# Tuning a minibinder against a DinB-like protein

The target is a DinB-like domain-containing protein from an Ignavibacteria bacterium, and the binder is a helical minibinder of 64 residues. Every structure and effect described here is computed, with nothing measured at the bench.

Target sequence: MSGNSNIELLKWMLEDVRKVTLNGVEHLTEDQLFIPPVEGEYPIGAYLMHLAECEIYWLEVLSGIEQSEELKKEAYYDTWFDAFKTPSPPLTPPSKDDYHKVLKKSRSNFIDYISGMKDDELDEFVIRKSRDKEVKISKKWIIYHIIEHEAHHRGQMQMLIRKAGWNRK

Starting design: MVREILRKAEKLENPRLKVRARDFVFYVDYRGDDDADEILEEVESLIDNGDFDDLEELGLFNYR

This is the structural model for those sequences.
Amino acid sequence: MSGNSNIELLKWMLEDVRKVTLNGVEHLTEDQLFIPPVEGEYPIGAYLMHLAECEIYWLEVLSGIEQSEELKKEAYYDTWFDAFKTPSPPLTPPSKDDYHKVLKKSRSNFIDYISGMKDDELDEFVIRKSRDKEVKISKKWIIYHIIEHEAHHRGQMQMLIRKAGWNRK
Amino acid sequence: MVREILRKAEKLENPRLKVRARDFVFYVDYRGDDDADEILEEVESLIDNGDFDDLEELGLFNYR
């Protein structure tokens, strides 16, 4: 009894994984988000913006709809965590609101798009162009990947927070 | 093979590249895709040859 119960389950997973991610970092200060927790590692804030930049990337792959340049700039798309060739990280600590707004925007755009999908579209594929290759990727994999990718990076963030002694009291 | 590649990556001077290479090598090994050995051999070759821009690009496309 539901027209798109698989889509609704995936939406629930996206919301839950994000809730846990944000709960795990809510105690950090702006400075803690900005400075490396361990020498040589990325700042936690870079990881958070990376979740957004990847969500933007995969939504473009999934939907074929180019995302706004403003959103990409807010997420430091390809300029902080994935800084290939032209790095341009933030010069001063972003505010907590900066992280929350970007993460909310990228997630809302993703949720809005998949809310218009039907369960029978999940087995359809799109073409991803990577380097000199074209790879078929199912739509369900892309949605699942956003979930598992966030959980993966959350694990990395939590390990670094622990090593830095930045645990919640 | 993974252990030796990780040992080479640990000696990289660029701290961000060191972290990226370590994490990418673990990720490729962990996923165990059919082309994992081929990718790991490419990583080792890029490190050995000093092709660090190509190494970073490889990790970006596969870790995203």

The binder's second helix lies against the target's loops: Arg16 and Val19 rest on target Tyr42, while Arg20 and Arg22 form salt bridges with target Asp82 and Glu41. Glu42, on the third helix, pairs with target Arg131, and the fourth helix covers target Phe84. The tail, Tyr63 and Arg64, reaches the target's helices. Each round changes binder residues in the incumbent, the best design so far, and is judged against it.

1. What comes of changing arginine 16 to valine and arginine 20 to phenylalanine? Predicted affinity holds level, and the incumbent stays. Val16 keeps contact with the target's Tyr42 and adds a backbone hydrogen bond to it, and both new side chains lean on target Phe84. These gains may offset the lost salt bridge to target Asp82 and a looser hold by the binder's Tyr63.

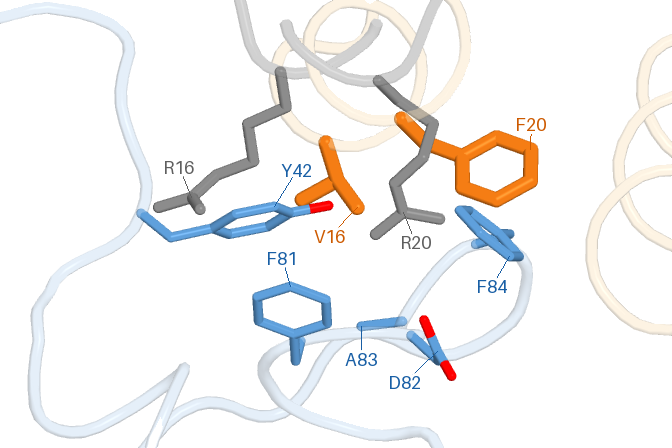
Arginine 16 to valine and arginine 20 to phenylalanine near target Tyr42, Asp82 and Phe84, with old side chains gray, new ones orange and target residues blue. Only one of the repeated predictions is pictured each time, with dashes for its possible hydrogen bonds; the text goes by what most predictions agree on, which may be fewer bonds.

2. How about arginine 22 to asparagine, tyrosine 63 to glutamine and arginine 64 to serine? Predicted affinity falls sharply, and the binder has no reliable placement. The old side chains made salt bridges to the target's Glu41, Asp78 and Asp82 and hydrogen bonds to its His152 and Gln156. Smaller, neutral replacements probably cannot sustain that network, though no single change can be blamed.

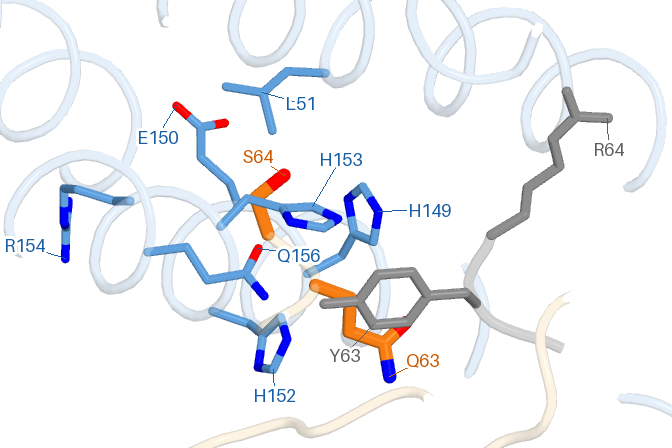
Arginine 64 to serine and tyrosine 63 to glutamine, laid onto the earlier pose near target His149, His152 and Gln156.

3. Where do arginine 16 to methionine and arginine 64 to histidine lead? Predicted affinity falls, again leaving the pose uncertain. Arg16 rested on the target's Tyr42, while Arg64 paired with its Asp78 and Asp82. Histidine is shorter and mostly uncharged, so it may serve those acids poorly, but the methionine could contribute too.

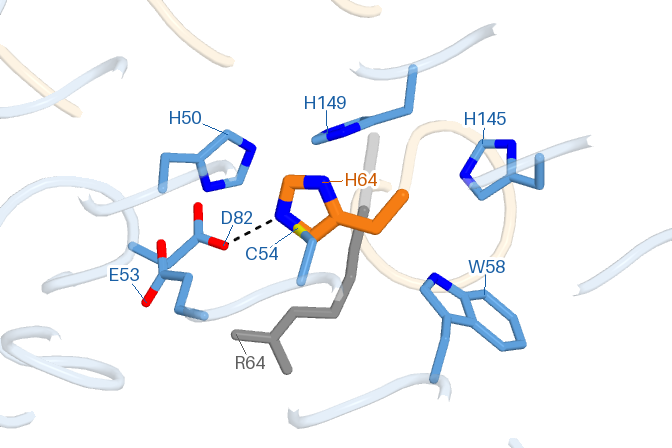
Arginine 64 to histidine among target Cys54, Trp58, Asp82 and His145.

4. What happens with glutamate 42 to lysine, glutamate 57 to glutamine and leucine 58 to alanine? The trio lowers predicted affinity, and no dependable pose emerges. Glu42 paired with the target's Arg131, Leu58 grazed it, and Glu57 lay against target Phe84. Removing two acids and adding a base plausibly suits that arginine badly.

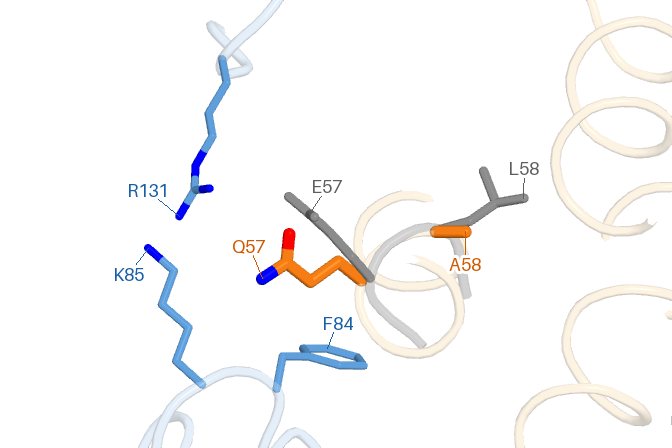
Glutamate 57 to glutamine and leucine 58 to alanine near target Phe84, Lys85 and Arg131.

5. What does proline 15 to asparagine do alone? Predicted affinity falls steeply, with the binder's position left in doubt. Pro15 only brushed the target's Gly40, so contacts do not explain this. Its rigid ring may help set the start of the second helix.

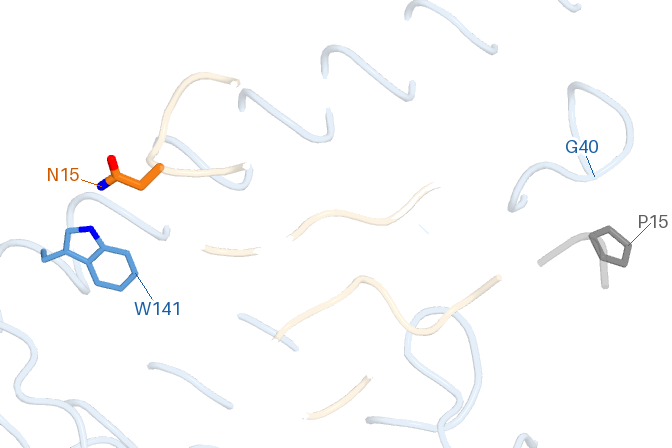
Proline 15 to asparagine, laid onto the earlier pose near target Gly40 and Trp141.

6. How do glycine 59 to isoleucine and asparagine 62 to tyrosine fare? Predicted affinity rises sharply, and this becomes the incumbent. Neither old residue had a lasting contact with the target. Tyr62 now hydrogen-bonds to target Lys133, and the binder's Arg20 settles against target Tyr42 and Phe81, although the tail gives up some contacts. Ile59 makes no consistent contact here but might firm up a helix that glycine left flexible. The credit cannot be divided.

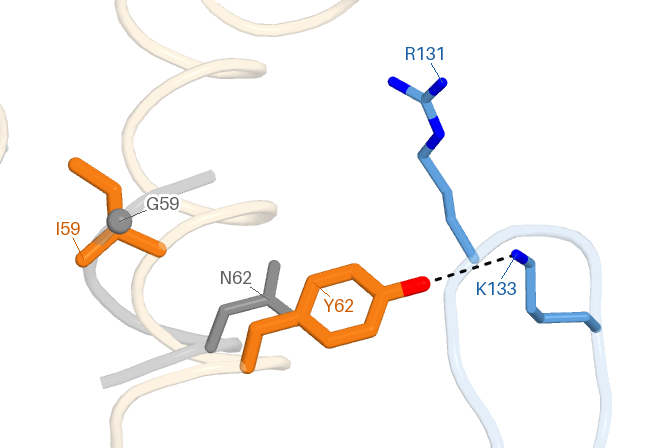
Asparagine 62 to tyrosine and glycine 59 to isoleucine near target Arg131 and Lys133.

7. What follows from arginine 16 to asparagine? Predicted affinity rises, and the change is kept. In the incumbent, arginine stretched across the target's Tyr42, Ala83, Phe84 and Pro87; asparagine retains only the two aromatic rings. Meanwhile, the binder's Asn14 gains a hydrogen bond to the backbone of target Phe84, and Glu57 meets target Arg131. The shorter side chain may let its neighbors seat better.

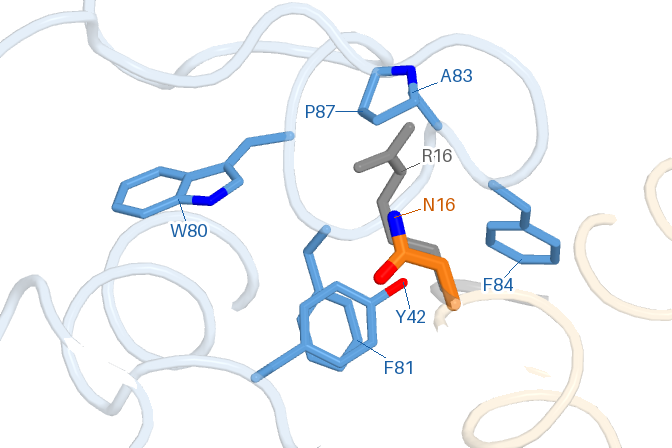
Arginine 16 to asparagine beside target Tyr42, Ala83, Phe84 and Pro87.

8. Does leucine 46 to tyrosine make a difference? Predicted affinity is essentially unchanged, so leucine stays. On the third helix it had no regular contact, whereas tyrosine hydrogen-bonds to the target's Arg131. A bond like this may gain little over what both partners could make with water.

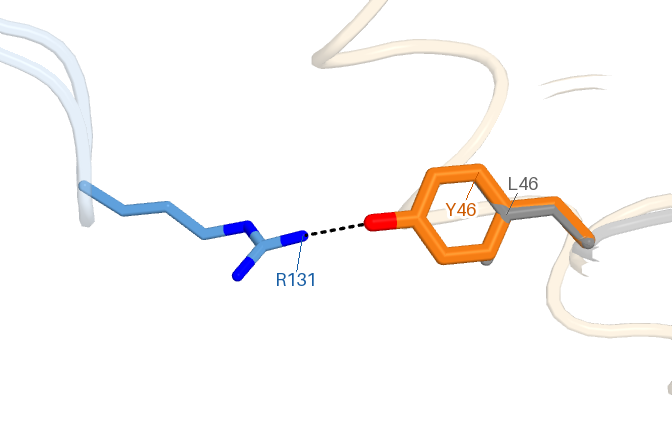
Leucine 46 to tyrosine beside target Arg131.

9. What about leucine 17 to valine, arginine 20 to tyrosine and aspartate 54 to serine? There is a large fall in predicted affinity. Val17 still touches the target's Phe84, and position 54 remains marginal to its Arg131. Tyr20 trades the salt bridge with target Asp82 for a hydrogen bond and leaves target Tyr42. The binder's Asn16 and Leu60 also slip off target Phe84, suggesting a poorer fit around that ring.

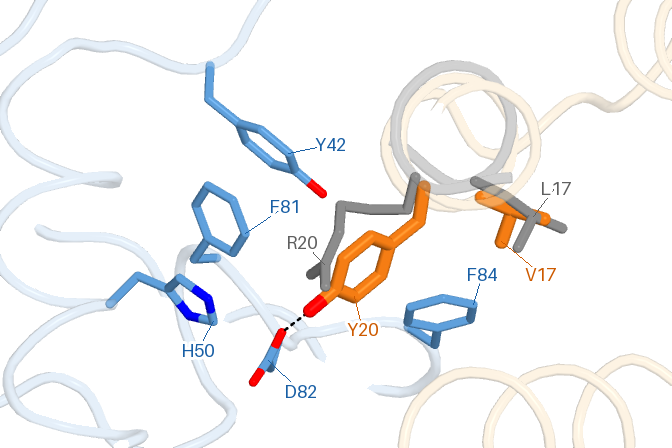
Arginine 20 to tyrosine and leucine 17 to valine near target Tyr42, Phe81, Asp82 and Phe84.

10. What is the effect of aspartate 23 to serine? Predicted affinity falls heavily. Aspartate only skimmed the target's Tyr47 and Gln156, while serine hydrogen-bonds to the latter, and other new contacts appear along the helix. However, the binder's Asn14, Asn16 and Leu17 all release target Phe84. The helix seems to exchange a valuable grip for lesser ones.

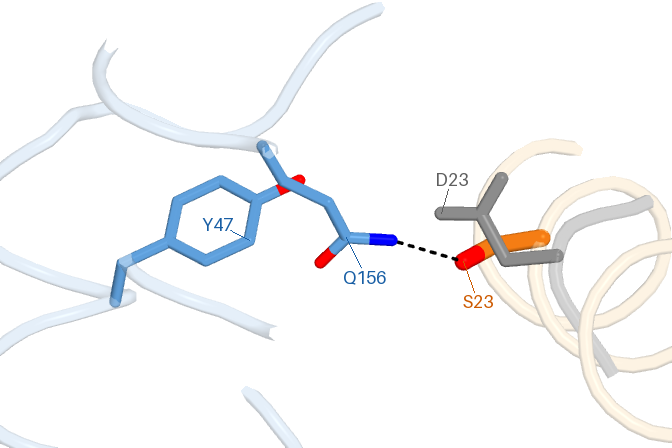
Aspartate 23 to serine near target Tyr47 and Gln156.

11. How does the design take glutamate 57 to arginine? Predicted affinity falls. Glutamate lay against the target's Arg131, and the replacement puts a second positive charge there, which probably repels it. Arg57 does reach target Phe84, but the binder's Asn14, Asn16 and Leu17 lose that residue.

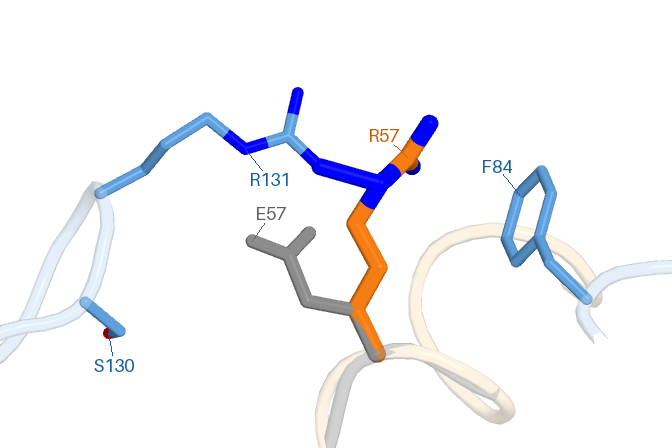
Glutamate 57 to arginine near target Phe84, Ser130 and Arg131.

12. What results from asparagine 16 to leucine, leucine 17 to threonine and arginine 20 to tyrosine? Together they bring a steep fall in predicted affinity. Leu16 shifts from the target's Phe84 to its Pro87, Thr17 scarcely reaches that phenylalanine, and Tyr20 again forfeits the salt bridge to target Asp82. Thinner coverage of the ring is a plausible cause, though the three changes cannot be separated.

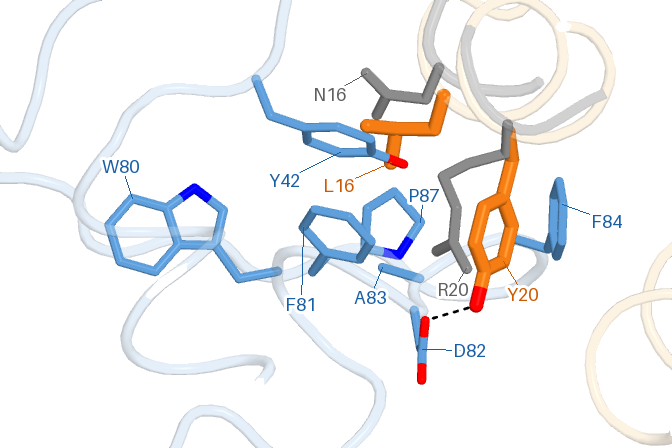
Arginine 20 to tyrosine and asparagine 16 to leucine near target Tyr42, Asp82, Phe84 and Pro87.

13. And isoleucine 59 to tryptophan with arginine 64 to asparagine? Predicted affinity falls a long way. Ile59 by now rests on the target's Phe84, as does the tryptophan. Asn64 preserves the backbone hydrogen bonds to target Trp58 and His145, but loses the contact with target Tyr57 and both salt bridges. The missing charge may matter, as may tryptophan's bulk, since the binder's Asn14 and Asn16 leave target Phe84.

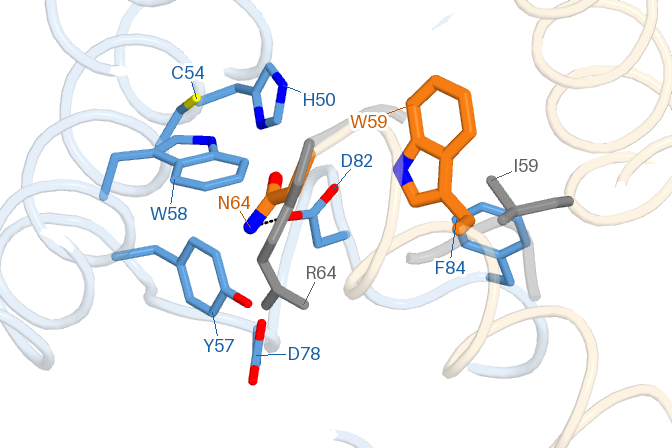
Arginine 64 to asparagine and isoleucine 59 to tryptophan near target Tyr57, Asp78, Asp82 and Phe84.

14. What do asparagine 14 to methionine, valine 19 to isoleucine and leucine 46 to tyrosine do together? Predicted affinity rises, and all three enter the new incumbent. Met14 swaps a hydrogen bond to the backbone of target Phe84 for contact with target Lys85. Ile19 extends valine's footprint from the target's Tyr42 to its Gly40 and Glu41. Tyr46 has no persistent contact and was neutral alone, so added nonpolar packing at the other two positions is the likelier explanation.

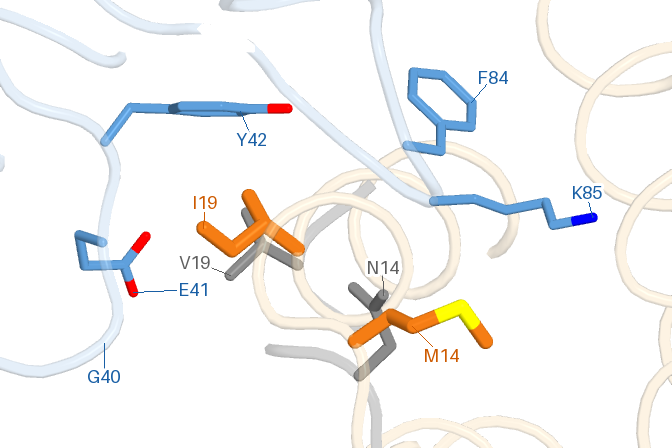
Valine 19 to isoleucine and asparagine 14 to methionine near target Gly40, Glu41, Tyr42 and Lys85.

15. Does aspartate 53 to glutamate matter? Predicted affinity stays about where it was, and aspartate remains. Both acids form a salt bridge with the target's Lys85, whose flexible side chain can presumably accommodate either length.

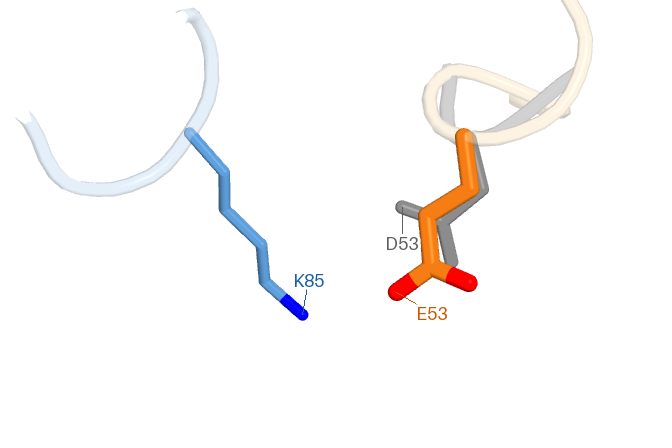
Aspartate 53 to glutamate beside target Lys85.

16. How does arginine 20 to glutamate play out? Predicted affinity falls. Glutamate hydrogen-bonds to the target's Tyr42 and still touches its Phe84, but gives up target Phe81 and the salt bridge to target Asp82. Phenylalanine shed that bridge in round 1 without net cost, in combination with another change, so placing an acid near an acid may be the particular problem.

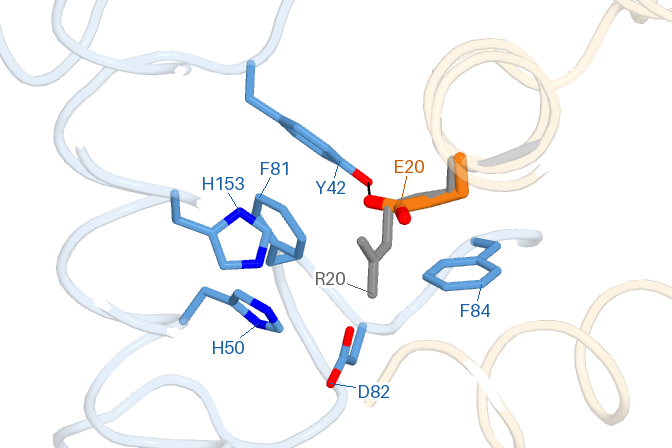
Arginine 20 to glutamate near target Tyr42, Phe81, Asp82 and Phe84.

17. What comes of glutamate 56 to leucine and phenylalanine 61 to glycine? Predicted affinity falls sharply. Leu56 stays on the target's Phe84 but cannot hydrogen-bond to its backbone as glutamate did. Gly61 keeps the backbone bond to target Arg128, yet has no ring to cover that residue or target Ser130, Lys133 and Val135. The bared patch is a likely cost, though it is not tested alone.

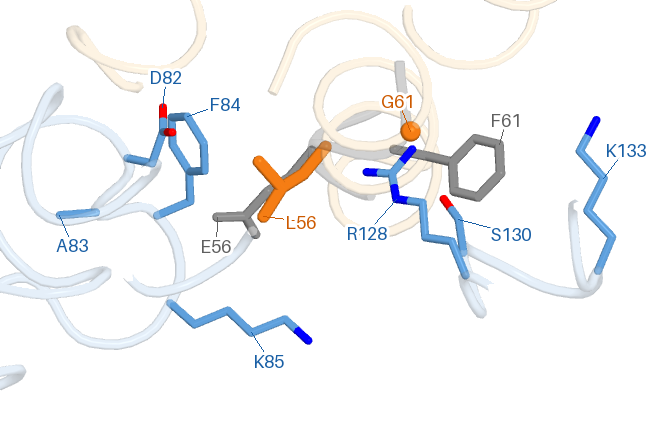
Phenylalanine 61 to glycine and glutamate 56 to leucine near target Phe84, Arg128, Ser130 and Lys133.

18. Where do asparagine 16 to glutamine, glutamate 56 to phenylalanine and arginine 64 to leucine leave the design? Predicted affinity falls. In the incumbent, Asn16 hydrogen-bonds to the backbone of the target's Trp80 and Ala83, while Gln16 touches only target Tyr42. Phe56 loses the bond to the backbone of target Phe84, and Leu64 the salt bridge to target Asp78. Both gain some packing, apparently too little to replace the polar contacts.

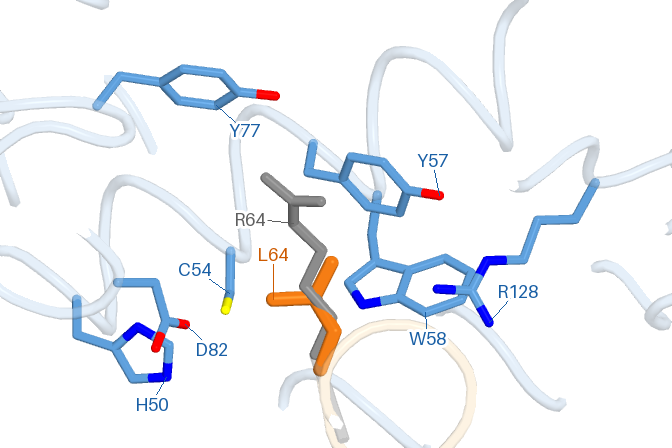
Arginine 64 to leucine among target Cys54, Tyr57, Trp58 and Asp82.

The best design overall comes from round 14. It carries Met14, Asn16, Ile19, Tyr46, Ile59 and Tyr62, with a confidently modelled interface and predicted affinity far above the start.

Final design: MVREILRKAEKLEMPNLKIRARDFVFYVDYRGDDDADEILEEVESYIDNGDFDDLEELILFYYR

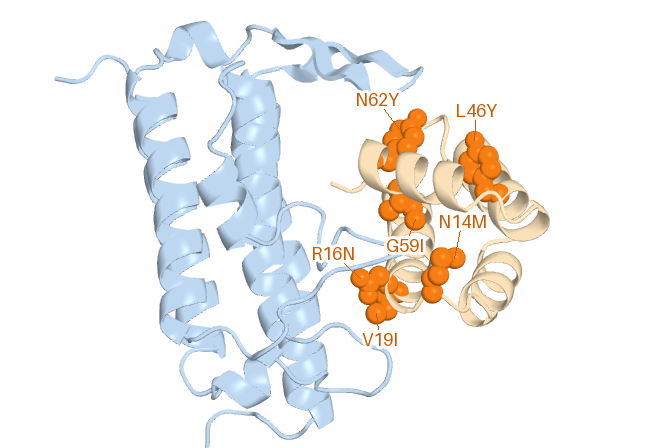
The final complex, with the target pale blue, the binder pale orange and side chains that differ from the start as orange spheres.

So what does this target want? The predictions favor a binder that surrounds the target's Phe84, using Leu17, Ile59 and Leu60 for nonpolar cover and Asn16 and Glu56 to hydrogen-bond to that loop's backbone. Beside these, they favor nonpolar side chains at 14 and 19, and aromatic rings at 61 and 62 against the target's strands, although those preferences come from combined changes.

The favored charges are complementary. Binder arginines at 20, 22 and 64 face the target's Asp82, Glu41 and Asp78, while binder acids at 53, 54 and 57 face its Lys85 and Arg131. Tyr63 ties the tail to target His152 and Gln156, and every variant that replaces Arg64 fares worse, always alongside other changes.

The predictions argue against reversing the charge at 20 or 57, and against accepting a new hydrogen bond that loosens the hold on target Phe84. They also favor keeping the binder's Pro15 and Asp23, which hardly touch the target but are costly to change in the ways tried.